Target, the bacterial small ribosomal subunit protein uS17: MSSPDREISRSRPVEEQVKTTGNREFVGVVTSDKMSKTIVVQVSTKKLHPLYKKYVARSKKYKAHDEKNDAHIGDTVRIQECRPVSKDKCWRLIEIVARAK

Starting binder, a nanobody (VHH): QVQLVESGGGLVQPGGSLRLSCAASGFIMIINLVSWVRQAPGEGFEWVSSILGIIIYPDGDSAKGRFTTSRDDAKNTLYLQMSNLQPEDTGVYYCATEQVDDDNNSSESWGQGTQVTVSS

The site lies mostly on the target's strands. The binder's CDR2 loop meets the target around Val29, Gln42 and Thr76, CDR1 reaches Ile73 and Ala57, and CDR3 runs along Arg58 to Lys61. Residues are numbered sequentially along each chain, without an antibody scheme.

All structures and binding outcomes here are computed, and none is measured. Each round tests one swap in the incumbent, the best design so far.

## Round 1: Leu33 to Gly

In the binder's CDR1, Leu33 rests against the target's Ala57 and Arg58. Does swapping it for Gly strengthen predicted binding?

No, predicted binding gets weaker, and the variant has no reliable placement on the target. Glycine has no side chain, so the loss of leucine's nonpolar surface is a likely cause.

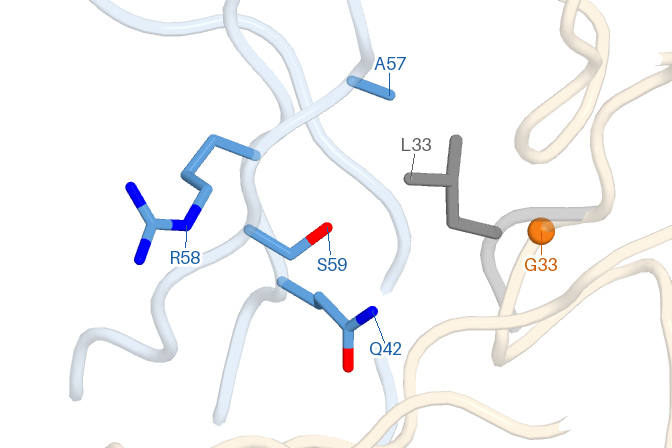
Leu33 to Gly near the target's Ala57 and Arg58, with the old side chain gray, the new residue orange and target residues blue. Each close-up shows one of several predicted models, with close polar atoms joined by dashes; the text counts only contacts that most of the models share.

## Round 2: Asn104 to Gly

The binder's Asn104, in CDR3, lies against the target's Lys60 and Lys61 and hydrogen-bonds to the Lys61 backbone. With Gly here, is predicted binding stronger or weaker?

Weaker, and the binding position becomes uncertain. Losing the side-chain amide probably costs the loop a tether.

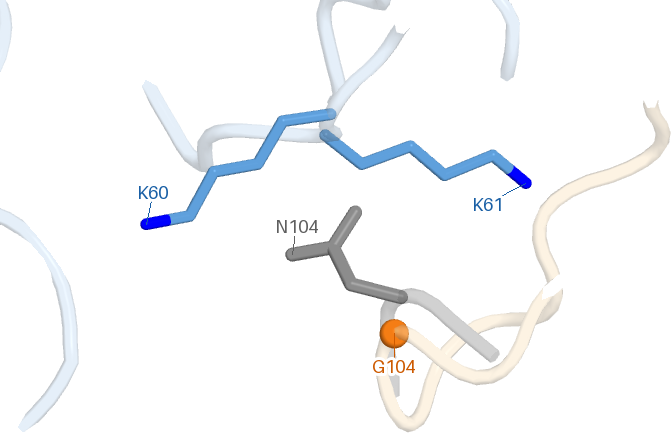
Asn104 to Gly beside the target's Lys60 and Lys61.

## Round 3: Glu98 to Asp

Glu98 of the binder's CDR3 presses on the target's Arg58 and hydrogen-bonds to both the backbone and side chain of Ser59. What is the net effect of Asp?

A large net loss in predicted binding, with no trustworthy pose. Aspartate keeps the charge but is one carbon shorter, which suggests that reach matters here.

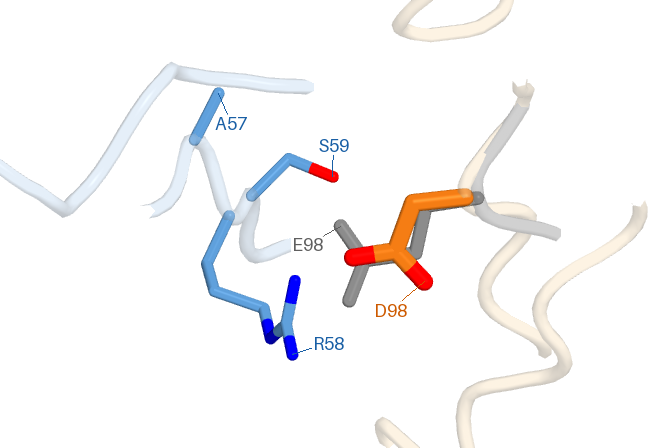
Glu98 to Asp, overlaid on the earlier design's pose, near the target's Arg58 and Ser59.

## Round 4: Asn104 to Tyr

The incumbent still has Asn104 against the target's Lys60 and Lys61. How does Tyr alter recognition of the target?

Predicted recognition worsens sharply, and no dependable arrangement emerges. A large ring may be unable to reproduce the small amide's bond to the target backbone.

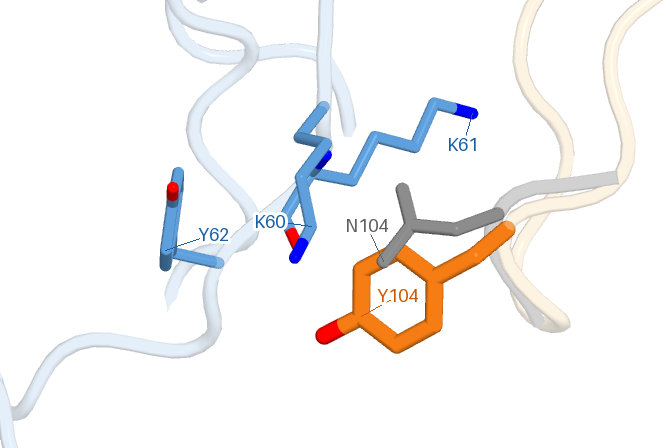
Asn104 to Tyr, overlaid on the earlier design's pose, with the target's Lys60, Lys61 and Tyr62.

## Round 5: Asp101 to Gly

The binder's Asp101, in CDR3, only grazes the target's Lys61. True or false: with Gly, the binder is predicted to bind less well than the incumbent?

True, by a wide margin, and its pose is uncertain. So faint a contact does not explain this. Glycine may loosen the loop, or the negative charge may matter beside the target's lysines.

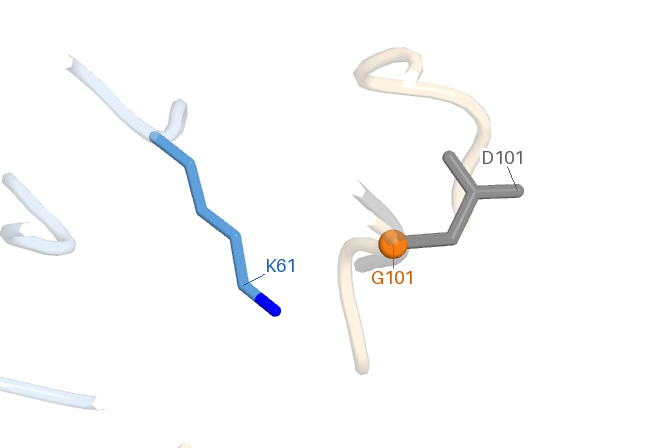
Asp101 to Gly, overlaid on the earlier design's pose, near the target's Lys61.

## Round 6: Ile54 to His

In CDR2, the binder's Ile54 leans on the target's Thr76 and Ala98, and its backbone hydrogen-bonds to Thr76. Does His strengthen predicted binding?

Yes, and His54 joins the incumbent. It keeps those contacts and adds hydrogen bonds to Thr76 and the Arg99 backbone. The pose shifts, and the binder's Ile55 also reaches Thr76. The gain plausibly comes from a ring that can both pack and hydrogen-bond.

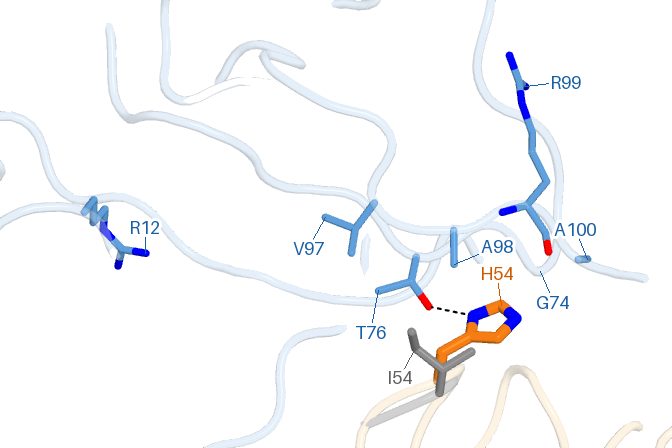
Ile54 to His among the target's Thr76, Ala98 and Arg99.

## Round 7: Ile56 to Thr

The binder's Ile56, also in CDR2, has no lasting contact with the target. Is predicted binding stronger or weaker with Thr?

Neither; it is about equal, so Ile56 stays. Thr56 finds no steady partner either. As the pose shifts, the binder's Trp47 meets the target's Tyr55, while its Asn104 stops packing on Lys61 and its Glu108 loses a salt bridge to Arg58. These changes may roughly cancel.

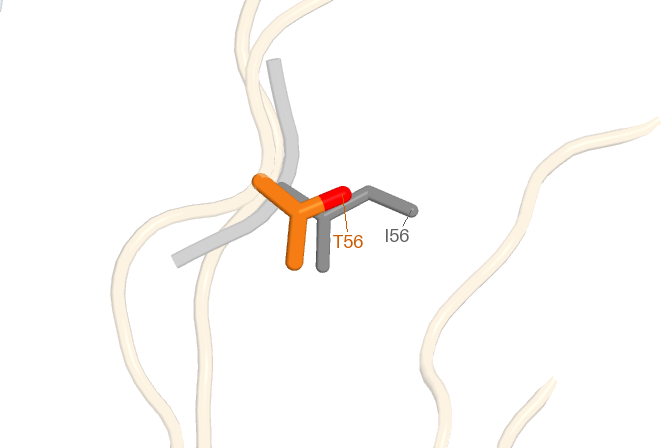
Ile56 to Thr, with no target residue near enough to draw.

## Round 8: Asn104 to Asp

The binder's Asn104 hydrogen-bonds to the target's Lys61 backbone and lies along Lys60 and Lys61. What is the net effect of the similarly shaped but negative Asp?

A net loss in predicted binding. Asp104 only brushes Lys61, the pose moves, and the binder's Asp102 loses its salt bridge to that lysine. Aspartate lacks the amide's hydrogen-bond donor, which may count for more than a complementary charge.

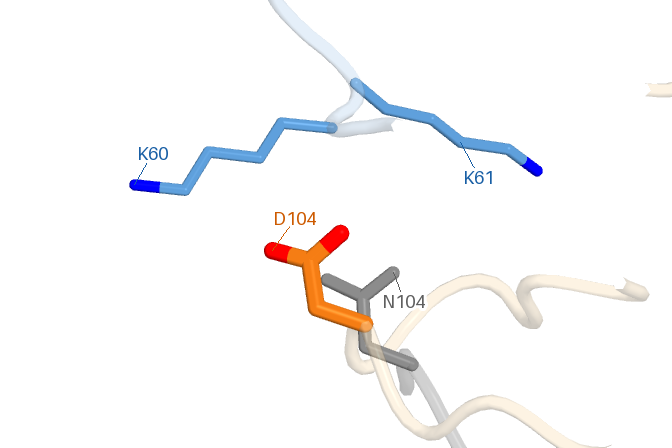
Asn104 to Asp beside the target's Lys60 and Lys61.

## Round 9: Asp59 to Tyr

Asp59 of the binder's CDR2 forms a salt bridge with the target's Lys46. How does Tyr alter recognition?

Predicted recognition improves, and Tyr59 is carried forward with His54. The ring lies against the target's Lys46, Tyr55 and Ala57. The binder's Leu33 also gains contact with the target's Ser59, and its Trp47 with Ala57. Broad packing seems worth more here than a charge pair, for which water competes.

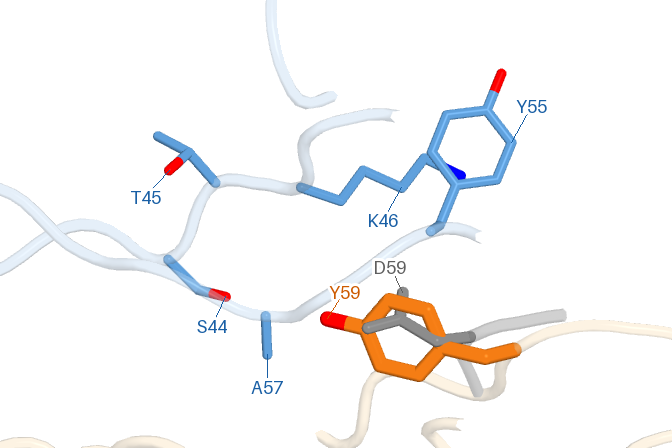
Asp59 to Tyr, with the old binder overlaid on the new pose, near the target's Lys46, Tyr55 and Ala57.

## Round 10: Gly53 to Asn

The binder's Gly53, in CDR2, just skims the target's Val29 and Thr76. True or false: with Asn, predicted binding falls below the incumbent's?

True, and far below. Asn53 packs against Val29 and hydrogen-bonds to Thr76, but the pose shifts. The binder's Leu33 and Trp47 lose their newly gained contacts, and its Leu52 leaves the target's Val43. Making room for a side chain apparently disturbs the wider fit.

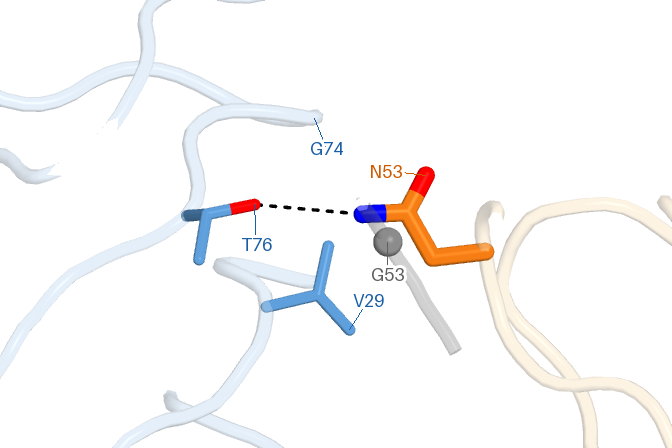
Gly53 to Asn near the target's Val29, Gly74 and Thr76.

## Round 11: Ile31 to Met

In CDR1, the binder's Ile31 sits against the target's Ile73. Does Met strengthen predicted binding?

No, predicted binding gets weaker. Met31 still touches Ile73, so the contacts offer no explanation. Isoleucine's compact, branched shape may simply fit better.

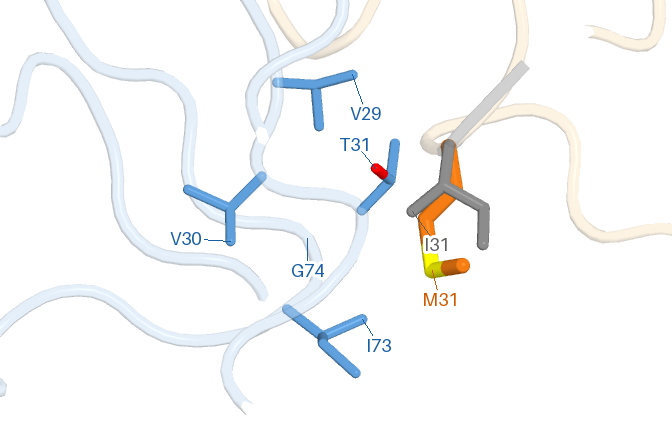
Ile31 to Met near the target's Thr31, Ile73 and Gly74.

## Round 12: Ile31 to Tyr

The binder keeps Ile31 and its contact with the target's Ile73. With Tyr instead, is predicted binding stronger or weaker?

Much weaker. Tyr31 covers both Ile73 and Gly74, but the binder's His54 no longer packs on the target's Thr76. As with methionine, a longer side chain seems a poor fit, and this one may unsettle CDR2 too.

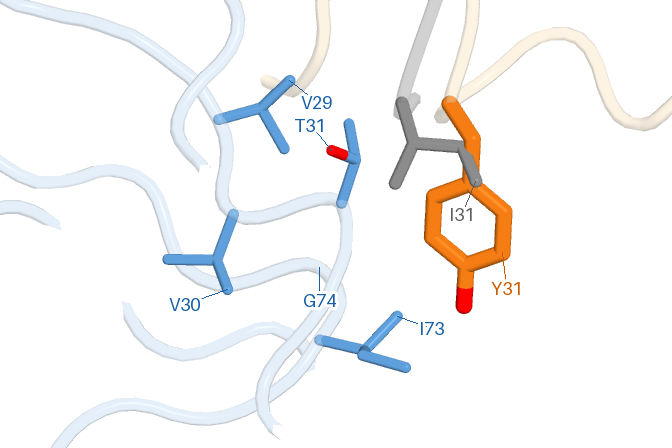
Ile31 to Tyr near the target's Thr31, Ile73 and Gly74.

## Round 13: Asn104 to Leu

The binder's Asn104 still packs along the target's Lys60 and Lys61, bonded to the latter's backbone. What is the net effect of Leu?

A net loss in predicted binding. Leu104 hardly reaches Lys61, and the hydrogen bond is gone. Similar size appears insufficient without the polar amide.

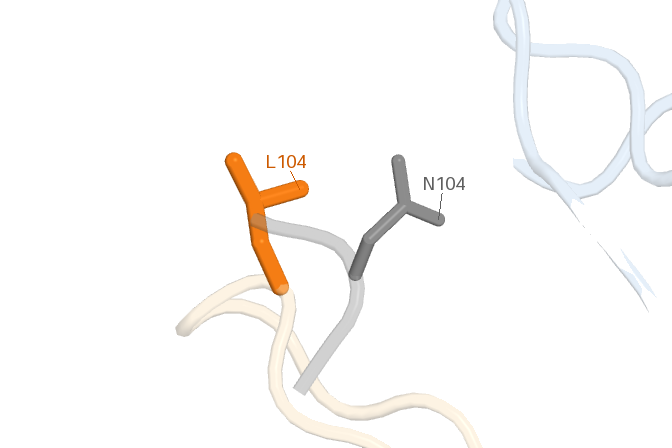
Asn104 to Leu, with the old binder overlaid on the new pose and no target residue near enough to draw.

## Round 14: Asn104 to Trp

Trp puts a broad double ring where the binder's Asn104 meets the target's Lys60 and Lys61. How does that alter recognition?

Predicted recognition worsens. Trp104 packs against Lys61 but loses Lys60 and the backbone bond. Tryptophan has a donor, as tyrosine does, so the position probably needs one placed just where asparagine holds it.

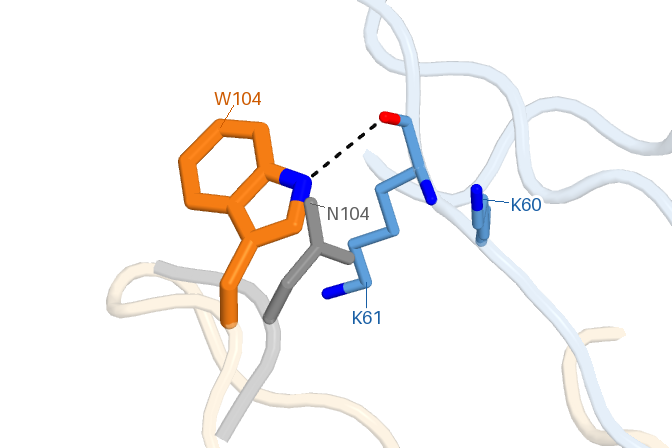
Asn104 to Trp beside the target's Lys60 and Lys61.

## Round 15: Gly53 to Tyr

The binder's Gly53 makes only glancing contact with the target's Val29 and Thr76. True or false: with Tyr, the binder is expected to bind less well?

True, far less well. Tyr53 rests on Val29 and Gly74, but the binder's His54 loses both hydrogen bonds to Thr76, and its Leu52 leaves the target's Val43. As with asparagine, the added side chain seems to displace its neighbours.

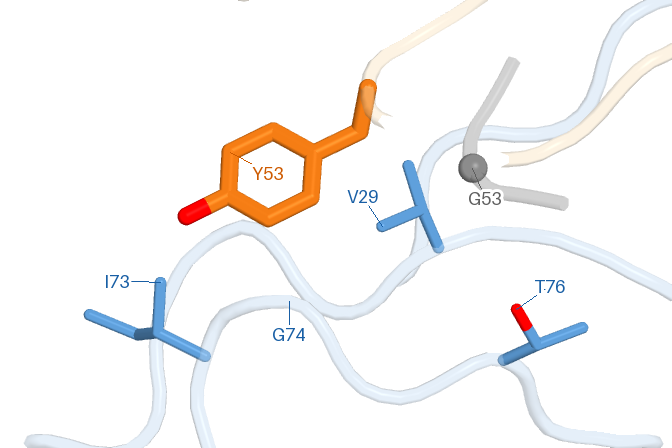
Gly53 to Tyr among the target's Val29, Ile73, Gly74 and Thr76.

## Round 16: Leu52 to Asn

In CDR2, the binder's Leu52 lies across the target's Val29, Gln42, Val43 and Ser44. Does Asn strengthen predicted binding?

Yes, greatly, and Asn52 is kept. It hydrogen-bonds to the backbone and side chain of Gln42 and to Ser44, against which it also packs. The binder's Ile31 gains the target's Thr31, and framework residues Phe45 and Trp47 gain the target's Tyr52. The binder's Leu33, Trp47 and Tyr59 give up the target's Ser59, Ala57 and Tyr55, respectively. The likely benefit is that an amide satisfies polar groups that leucine only covers.

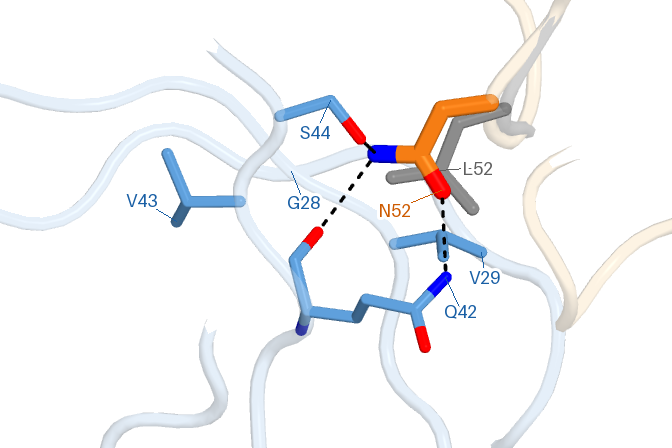
Leu52 to Asn near the target's Val29, Gln42, Val43 and Ser44.

## What the target asks of a binder

The best design combines Leu52 to Asn, Ile54 to His and Asp59 to Tyr. It is predicted to bind far better than the start, with a confidently modelled interface.

Its sequence: QVQLVESGGGLVQPGGSLRLSCAASGFIMIINLVSWVRQAPGEGFEWVSSINGHIIYPYGDSAKGRFTTSRDDAKNTLYLQMSNLQPEDTGVYYCATEQVDDDNNSSESWGQGTQVTVSS

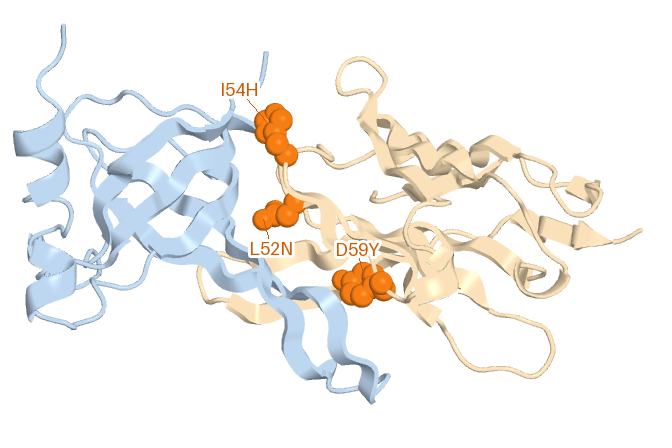
The whole final complex, with the target pale blue, the binder pale orange and side chains that differ from the start as orange spheres.

In CDR2, the predictions favor hydrogen bonding to the target's strands: Asn52 for Gln42 and Ser44, and His54 for Thr76 and the Arg99 backbone. Between them, they favor glycine at binder position 53. The binder's Tyr59 supplies aromatic packing against the target's Lys46 and Val56, plus a bond to the Ala57 backbone.

In CDR3, they favor the full reach of Glu98 toward the target's Arg58 and Ser59, the amide of Asn104 at the Lys61 backbone, and keeping Asp101 despite its scant contact. The binder's Asp102 pairs with Lys61, though no swap tests it.

In CDR1, they favor compact Ile31, now against the target's Thr31, and nonpolar Leu33 against Ala57 and Arg58. The binder's Phe45, Trp47 and Trp110, also untested, gather around the target's Tyr52.

The predictions argue against side chains at binder position 53, longer ones at 31, a shorter acid at 98, glycine at 33 or 101, and every tested replacement for Asn104. They favor new contacts that fit the surrounding interface, since a side chain can touch more of this target and still cost its neighbours their hold.